# Fitting a nanobody to citrate lyase acyl carrier protein

The site considered here on the bacterial citrate lyase acyl carrier protein poses a mixed chemical problem. Its largely helical surface interleaves aromatic rings and small alanines with arginines and glutamates, so a binder must cover nonpolar patches while accommodating charges of both signs.

Target sequence: MKITKTGEAGREEKGDIYVKIEPASEGTGLKIDLTSSVERLYGERIRQTILDVLEEFGVEDAHVTAIDHGALDFVIRARVEAVLTYYSREEVSI

Starting nanobody (VHH): QVQLVESGGGLVQAGGSLRLSCAASGSDFSRLVIGWYRQAPGKQRELVAAITSGGRAYYADSVKGRFTLSRDNAKNTVYLQMNSLKPEDTAVYYCNVLGFREYWGQGTQVTVSS

Modelled complex:
């Protein structure tokens, strides 16, 4: 899956995560810029959850900006998938 | 733009069941990720379940095993089947698209008496 337009989902609220996914040049790979209120304890887990969803959808090159305020795993997955699904339907070729 | 209308709430005894409906209009429903939120008095609105465009459902631990999401793309509707209801499930329930901009309807009241 190629990301051709910037997409966003979620909010910077307690128990939620804001996610922005932007296009990146071929060969760049996945870059995840995470800011989290629980980064010290859960930062690697949050990054891996985001990566797991991106890999499931076959995203090879993207820049992800995520701002987390203690989102549970299922919230993170739902927000990332919402970005990918919305853009793959509207303006991103699959 | 998508408009979502919640229905199916009511008063039920603890241990009972209700089915909520979220009817969509104005967009290609089959590609949306839809979430159910609830808000009890004096508490923050919380996501309790979400269903993806592919039909995968995610649940908060507090409702897992009791609540089941499904979608009917022919009817542009998401259903929340709520079983084994507890007084703690008492809240106004809202559905929404899990996008960046969220617009809240009036919701549907669920009241579980002990």
């Amino acid at each position: 899956m190629k990301i051709t337009k910037t997409g966003e989902a979620g909010r910077e609220e307690k128990g939620d995560i804001y996610v922005k996914i932007e296009p990146a040049s071929e060969g760049t790979g996945l870059k995840i810029d995470l800011t989290s209120s629980v980064e010290r304890l859960y930062g690697e887990r949050i990054r891996q959850t985001i990566l797991d969803v991106l890999e499931e959808f076959g995203v090879e090159d993207a820049h992800v900006t995520a701002i987390d305020h203690g989102a549970l795993d299922f919230v993170i997955r739902a927000r990332v998938e919402a970005v990918l699904t919305y853009y793959s339907r509207e303006e991103v070729s699959i | 733009q998508v408009q979502l209308v919640e229905s199916g709430g009511g008063l039920v005894q603890a241990g009972g069941s209700l089915r909520l409906s979220c009817a969509a209009s104005g967009s290609d429903f089959s590609r949306l990720v839809i979430g159910w939120y609830r808000q009890a008095p004096g508490k923050q609105r919380e996501l309790v379940a979400a269903i993806t465009s592919g039909g995968r459902a995610y649940y908060a631990d507090s409702v897992k095993g009791r609540f089941t999401l499904s979608r009917d793309n022919a009817k542009n509707t998401v259903y929340l089947q709520m079983n084994s209801l507890k007084p703690e499930d008492t809240a106004v329930y809202y559905c929404n698209v899990l996008g960046f901009r969220e617009y809240w309807g009036q919701g549907t009241q669920v009241t579980v008496s002990s």

Numbering runs sequentially along each chain rather than by an antibody scheme. All structures and effects on binding come from computation, with nothing measured at the bench. Each variant is built on, and compared with, the best design so far, called the working design.

## 1. Y58Q

In CDR2, Y58 lies against target F74, R77 and A78 and hydrogen-bonds to target E81. With glutamine here, the nanobody is expected to be a weaker binder. Q58 keeps only the R77 contact, and the pose shifts, loosening contacts elsewhere. The broad ring probably helps seat the binder on the helix.

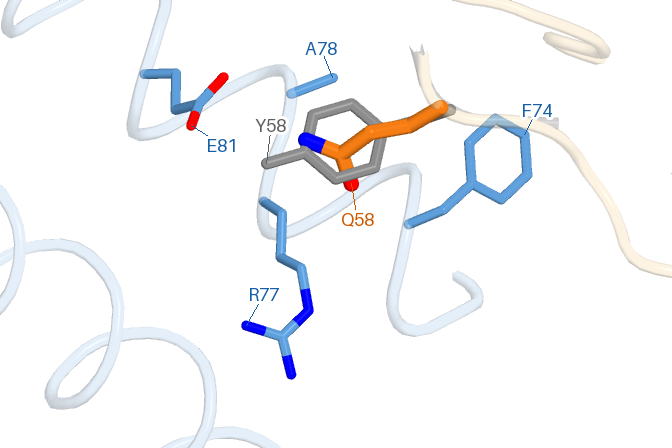
Y58Q beside target F74, R77, A78 and E81, with the old side chain gray, the new one orange and target residues blue. In every panel, a dashed line is a polar contact in that particular model; some don't hold up in repeat predictions, and the text doesn't count them.

## 2. S27L

S27, in CDR1, has no stable contact with the target. The leucine variant ranks better and becomes the working design. L27 only grazes target V92, which hardly explains the gain. The effect may be indirect, since CDR3 trades a backbone hydrogen bond to target G10 for one to target E8.

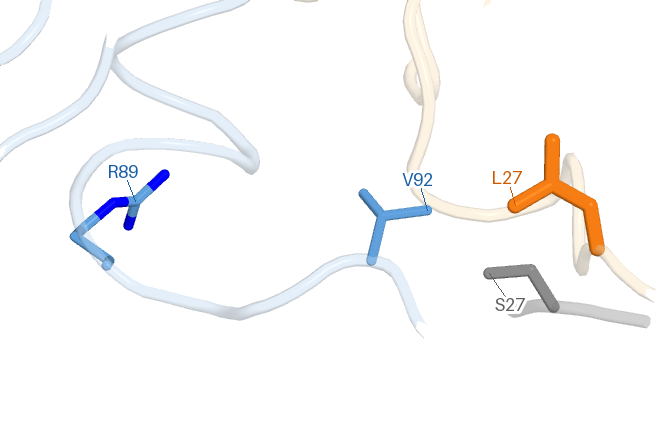
S27L near target R89 and V92.

## 3. G26V/R56K/F100I

G26 skims target S93 and I94, and R56 forms a salt bridge with target E56. In CDR3, F100 rests against target E8 and Y18 and makes backbone hydrogen bonds to target E8 and R11. Computed binding goes down sharply. V26 remains peripheral, K56 loses the bridge, and I100 retains only packing against E8. Either loss could be responsible.

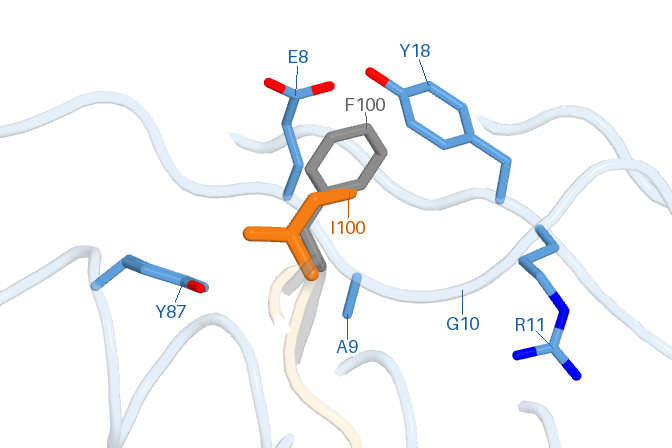
F100I with target E8, A9, G10, R11, Y18 and Y87.

## 4. R31K/R101D

R31 in CDR1 brushes target T85, and R101 in CDR3 brushes target V92. The variant ranks worse. K31 stays marginal, while D101 gains a salt bridge to target R79 and a backbone hydrogen bond to target R11. However, binder F100 lets go of target E8 and binder E102 loses its bridge to R11, which may outweigh the new pairing.

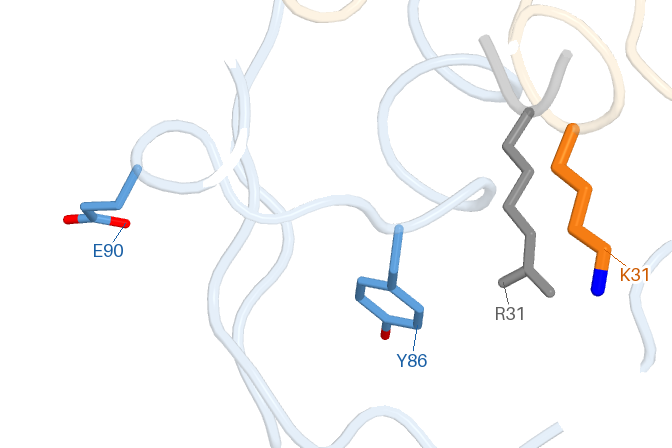
R31K near target Y86 and E90.

## 5. G99A/R101D

G99, in CDR3, lies loosely among target E8, A9, G10, R79 and A82, and R101 has only its faint contact with target V92. Computed binding goes up, and both mutations enter the working design.

A99 nestles against target A82 and Y86, with a backbone hydrogen bond to target Y87. D101 bridges target R11 and R79, and binder F100 moves from target E8 to Y86. Since R101D also appears in variant 4, its value seems to depend on context. Alanine may settle the loop where the carboxylate can reach both arginines.

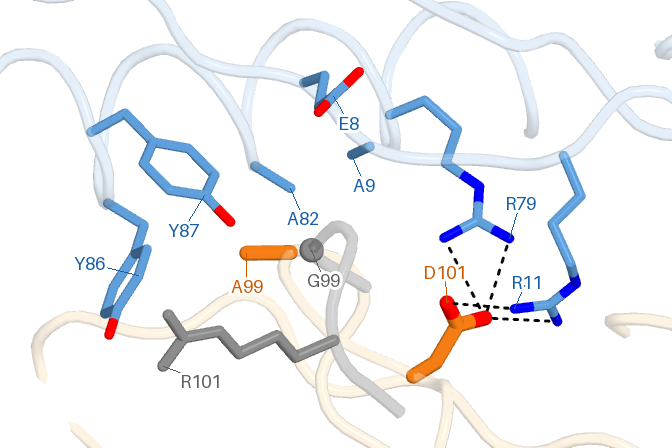
G99A/R101D with target E8, A9, R11, R79, A82, Y86 and Y87.

## 6. T52K/L98R/A99Y

T52 in CDR2 contacts target E81. L98 in CDR3 covers target A78 and hydrogen-bonds through its backbone to target R79, while A99 sits against target A82 and Y86. This variant ranks far worse, and no reliable pose emerges. Crowding by larger side chains, or a positive charge near R79, is plausible, but no mutation can be singled out.

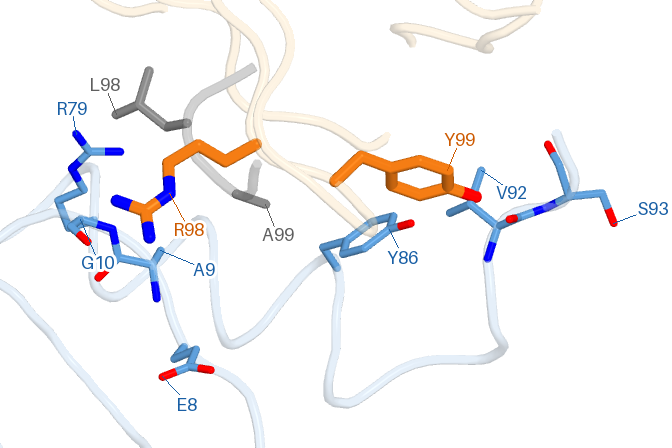
L98R/A99Y laid onto the earlier design's pose, with target E8, A9, G10, R79 and Y86.

## 7. R31L/S53T/L98K

R31 lies near the like charge of target R89, S53 in CDR2 skims target E81 and T85, and L98 covers target A78. The result is expected to be a much weaker binder, and its placement is uncertain. As in variant 6, a cation replaces a leucine on a nonpolar patch, making position 98 a suspect.

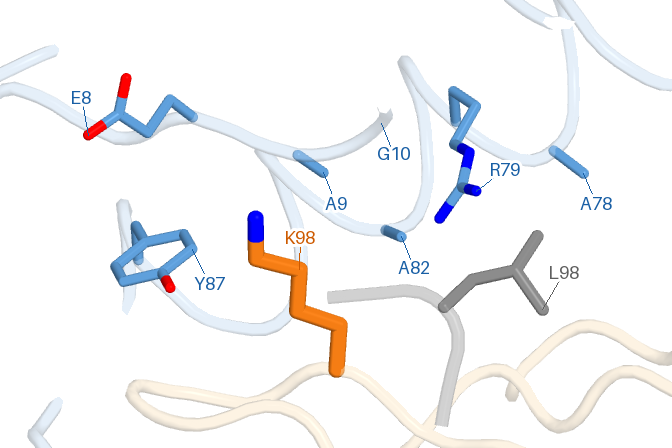
L98K laid onto the earlier design's pose, near target A78, R79, A82 and Y87.

## 8. L27S/R31K/E102D

L27 now has no lasting target contact, R31 is still near target R89, and E102 in CDR3 grazes target R11. The combination ranks better and is carried forward as the working design.

S27 and D102 contribute little direct contact, but K31 leans on target Y86 and makes a backbone hydrogen bond to target T85. Binder T52 also regains a hydrogen bond to target E81. Lysine may ease repulsion from R89, although it is not isolated here and brings no such contacts in variant 4.

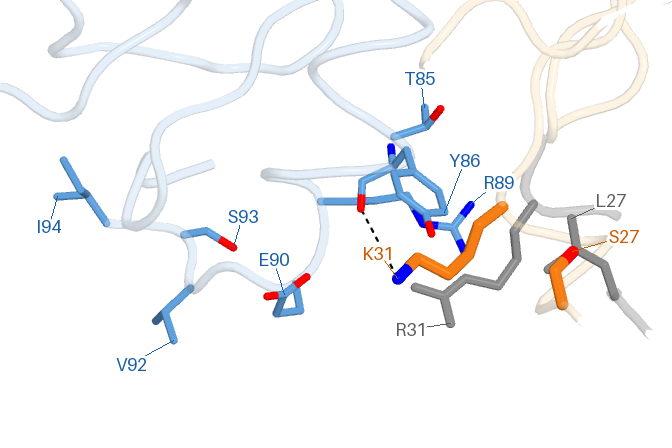
R31K and L27S with target T85, Y86, R89, E90 and V92.

## 9. A99V/D101N

A99 fits against target A82, Y86 and Y87, and D101 pairs with target R11 and R79. Computed binding goes down. V99 keeps the packing but loses the backbone hydrogen bond to Y87, and neutral N101 forms neither salt bridge. Both changes could contribute.

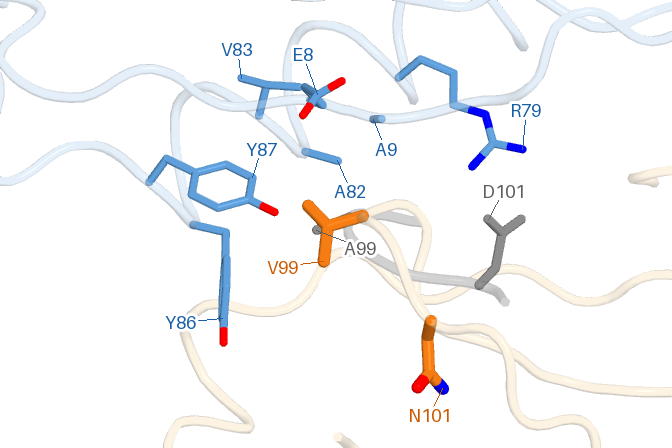
A99V/D101N with target R79, A82, V83, Y86 and Y87.

## 10. V33R/L98F

V33, in CDR1, rests on target E81 and A82, and L98 on target A78. The variant ranks far worse and has no dependable pose. Both replacements are bulkier, and these closely fitted positions may lack room for them.

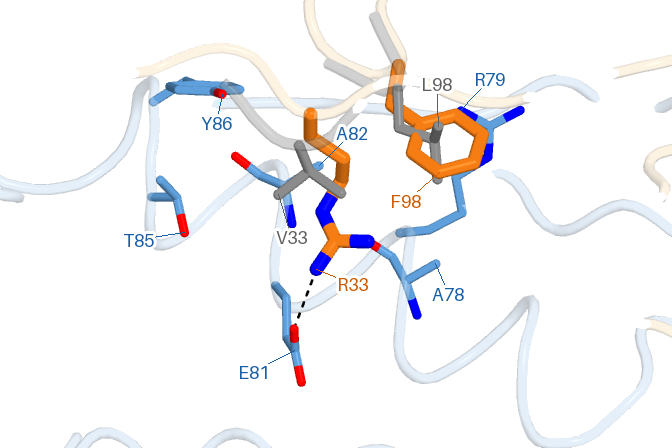
V33R/L98F with target A78, R79, E81, A82, T85 and Y86.

## 11. T52N/S53N

T52 touches and hydrogen-bonds to target E81, while S53 just reaches target T85. Computed binding is essentially unchanged, and the working design stays. N52 preserves the hydrogen bond and N53 lies against T85, but binder K31 loses its bond to that threonine. The gains and losses may cancel.

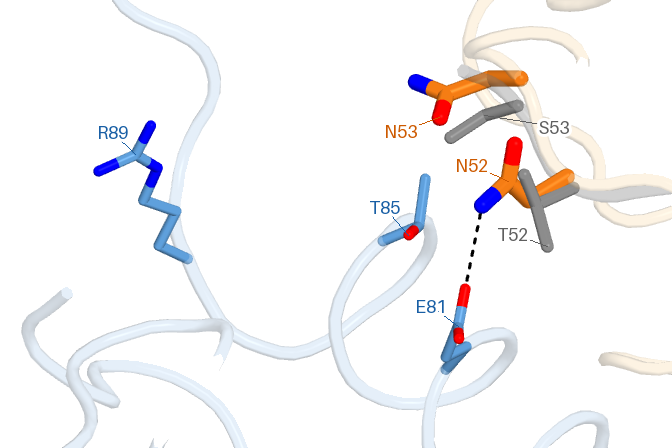
T52N/S53N near target E81, T85 and R89.

## 12. S53P/A99G/D101R

S53 is at the edge of target T85, A99 contacts target A82, Y86 and Y87, and D101 bridges target R11 and R79. A much weaker binder is expected. P53 reaches target Y86, but G99 makes only glancing contacts and R101 no stable ones. Undoing both mutations of variant 5 probably accounts for much of the drop.

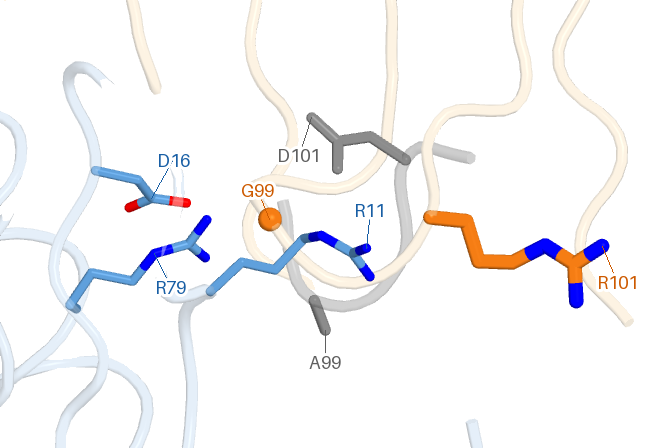
A99G/D101R near target R11, D16 and R79, with the old binder laid onto the new pose.

## 13. S53N/A99I/F100A

S53 skims target T85, A99 packs beside and hydrogen-bonds to target Y87, and F100 leans on target Y86. This variant ranks worse. N53 meets T85 and I99 extends to target A9 and V83, but the Y87 hydrogen bond disappears and A100 loses touch with the target. The wider packing apparently fails to offset these losses and others in CDR1 and CDR2.

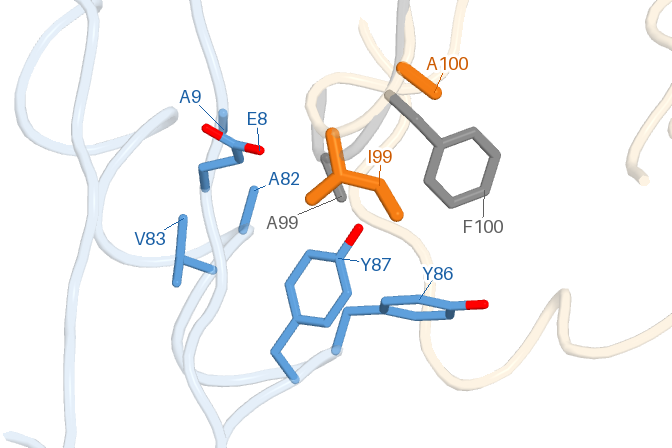
A99I/F100A with target E8, A9, A82, V83, Y86 and Y87.

## 14. D101E

D101 forms salt bridges with target R11 and R79 and a backbone hydrogen bond to R11. With glutamate, computed binding goes down. E101 keeps all these interactions, so the contacts do not explain the result. The longer, more flexible side chain may cost more to hold in place.

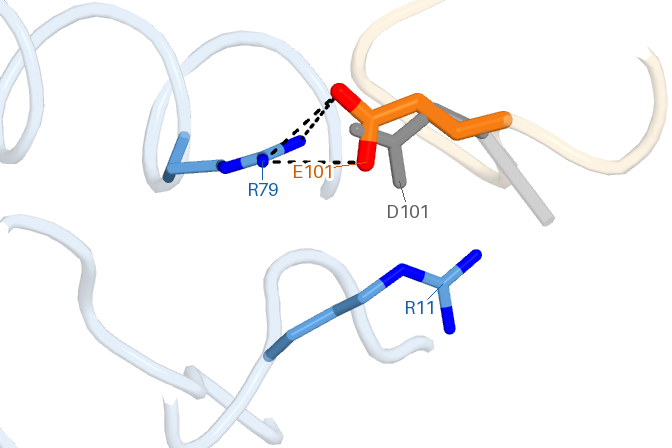
D101E with target R11 and R79.

## 15. A99V/D101Y

A99 hydrogen-bonds through its backbone to target Y87, and D101 engages target R11 and R79. The variant is expected to be a weaker binder. V99 again packs without that hydrogen bond, and Y101 finds no stable partner. New interactions elsewhere, including binder Y37 with target R79, seem insufficient to compensate.

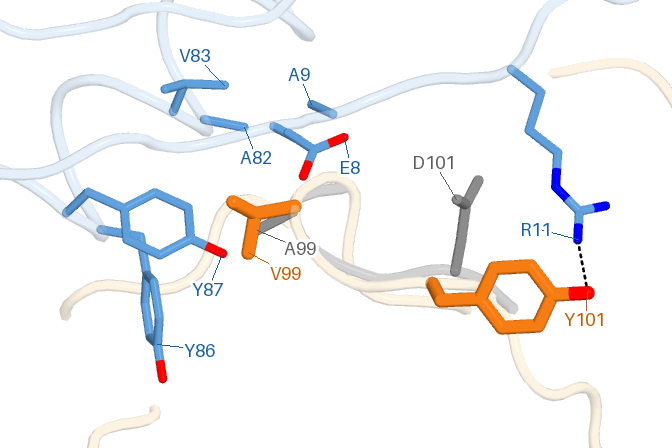
A99V/D101Y with target R11, A82, V83, Y86 and Y87.

## 16. L32W/R56Y/D101S

L32 in CDR1 contacts target Y86, R56 pairs with target E56, and D101 with target R11 and R79. Computed binding falls steeply. W32 still meets Y86, but Y56 disengages and S101 keeps only the backbone hydrogen bond to R11. Losing salt bridges in two separate loops may explain the size of the fall.

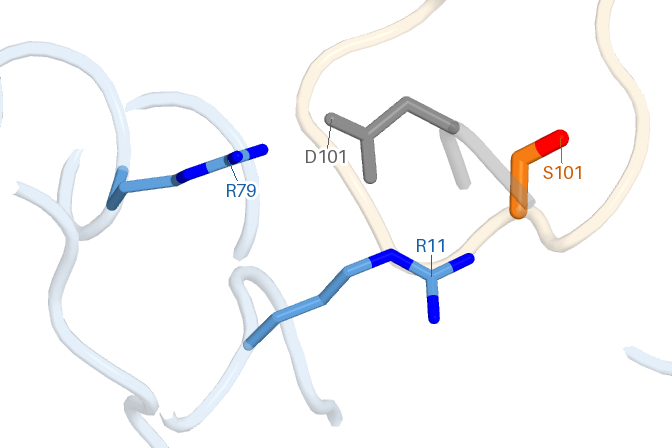
D101S with target R11 and R79.

## 17. D101G

D101, which links target R11 and R79, here loses its side chain. The variant ranks worse. G101 makes no lasting contact, although binder D102 takes up a salt bridge to R11. A neighboring carboxylate appears to be an incomplete substitute, and glycine may also loosen the loop.

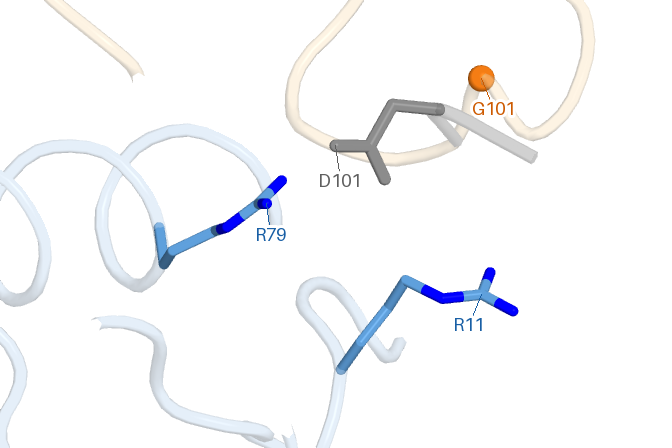
D101G with target R11 and R79.

## What the target wants from a binder

The best design overall is variant 8, which differs from the start by R31K/G99A/R101D/E102D. It ranks far better than the starting nanobody and has a confidently predicted interface.

Final sequence: QVQLVESGGGLVQAGGSLRLSCAASGSDFSKLVIGWYRQAPGKQRELVAAITSGGRAYYADSVKGRFTLSRDNAKNTVYLQMNSLKPEDTAVYYCNVLAFDDYWGQGTQVTVSS

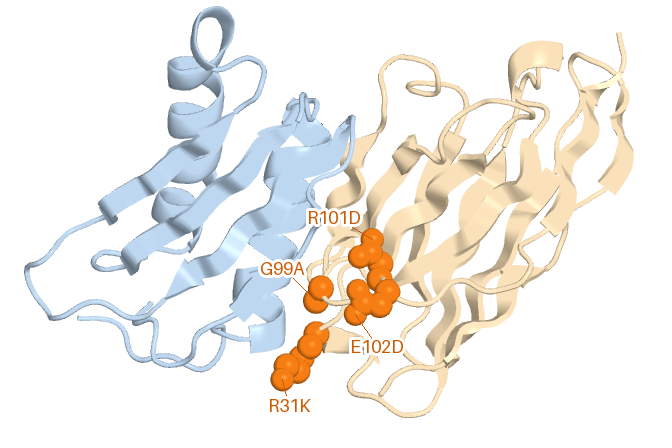
The final complex, with the target pale blue, the binder pale orange and side chains that differ from the start as orange spheres.

The predictions favor a binder that covers the helical face with closely fitting side chains. Binder Y58 supplies a ring over target F74, R77 and A78, supported at F74 by framework L47 and A60. Binder V33, L98 and A99 place aliphatic groups around target A78 and A82, while binder K31, L32 and F100 gather around target Y86. Alanine appears best suited to position 99, the only residue tried there that makes the backbone bond to target Y87, though it is never varied alone.

Around this core, the predictions favor aspartate at binder position 101 for target R11 and R79, arginine at 56 for target E56, and a small hydrogen-bonding residue at 52 for target E81. They argue against replacing the ring at 58 with glutamine, or lengthening or removing the acid at 101. On the less direct evidence of combined mutations, they also disfavor added bulk or positive charge at 33 and 98, anything larger than alanine at 99, and loss of the ring at 100.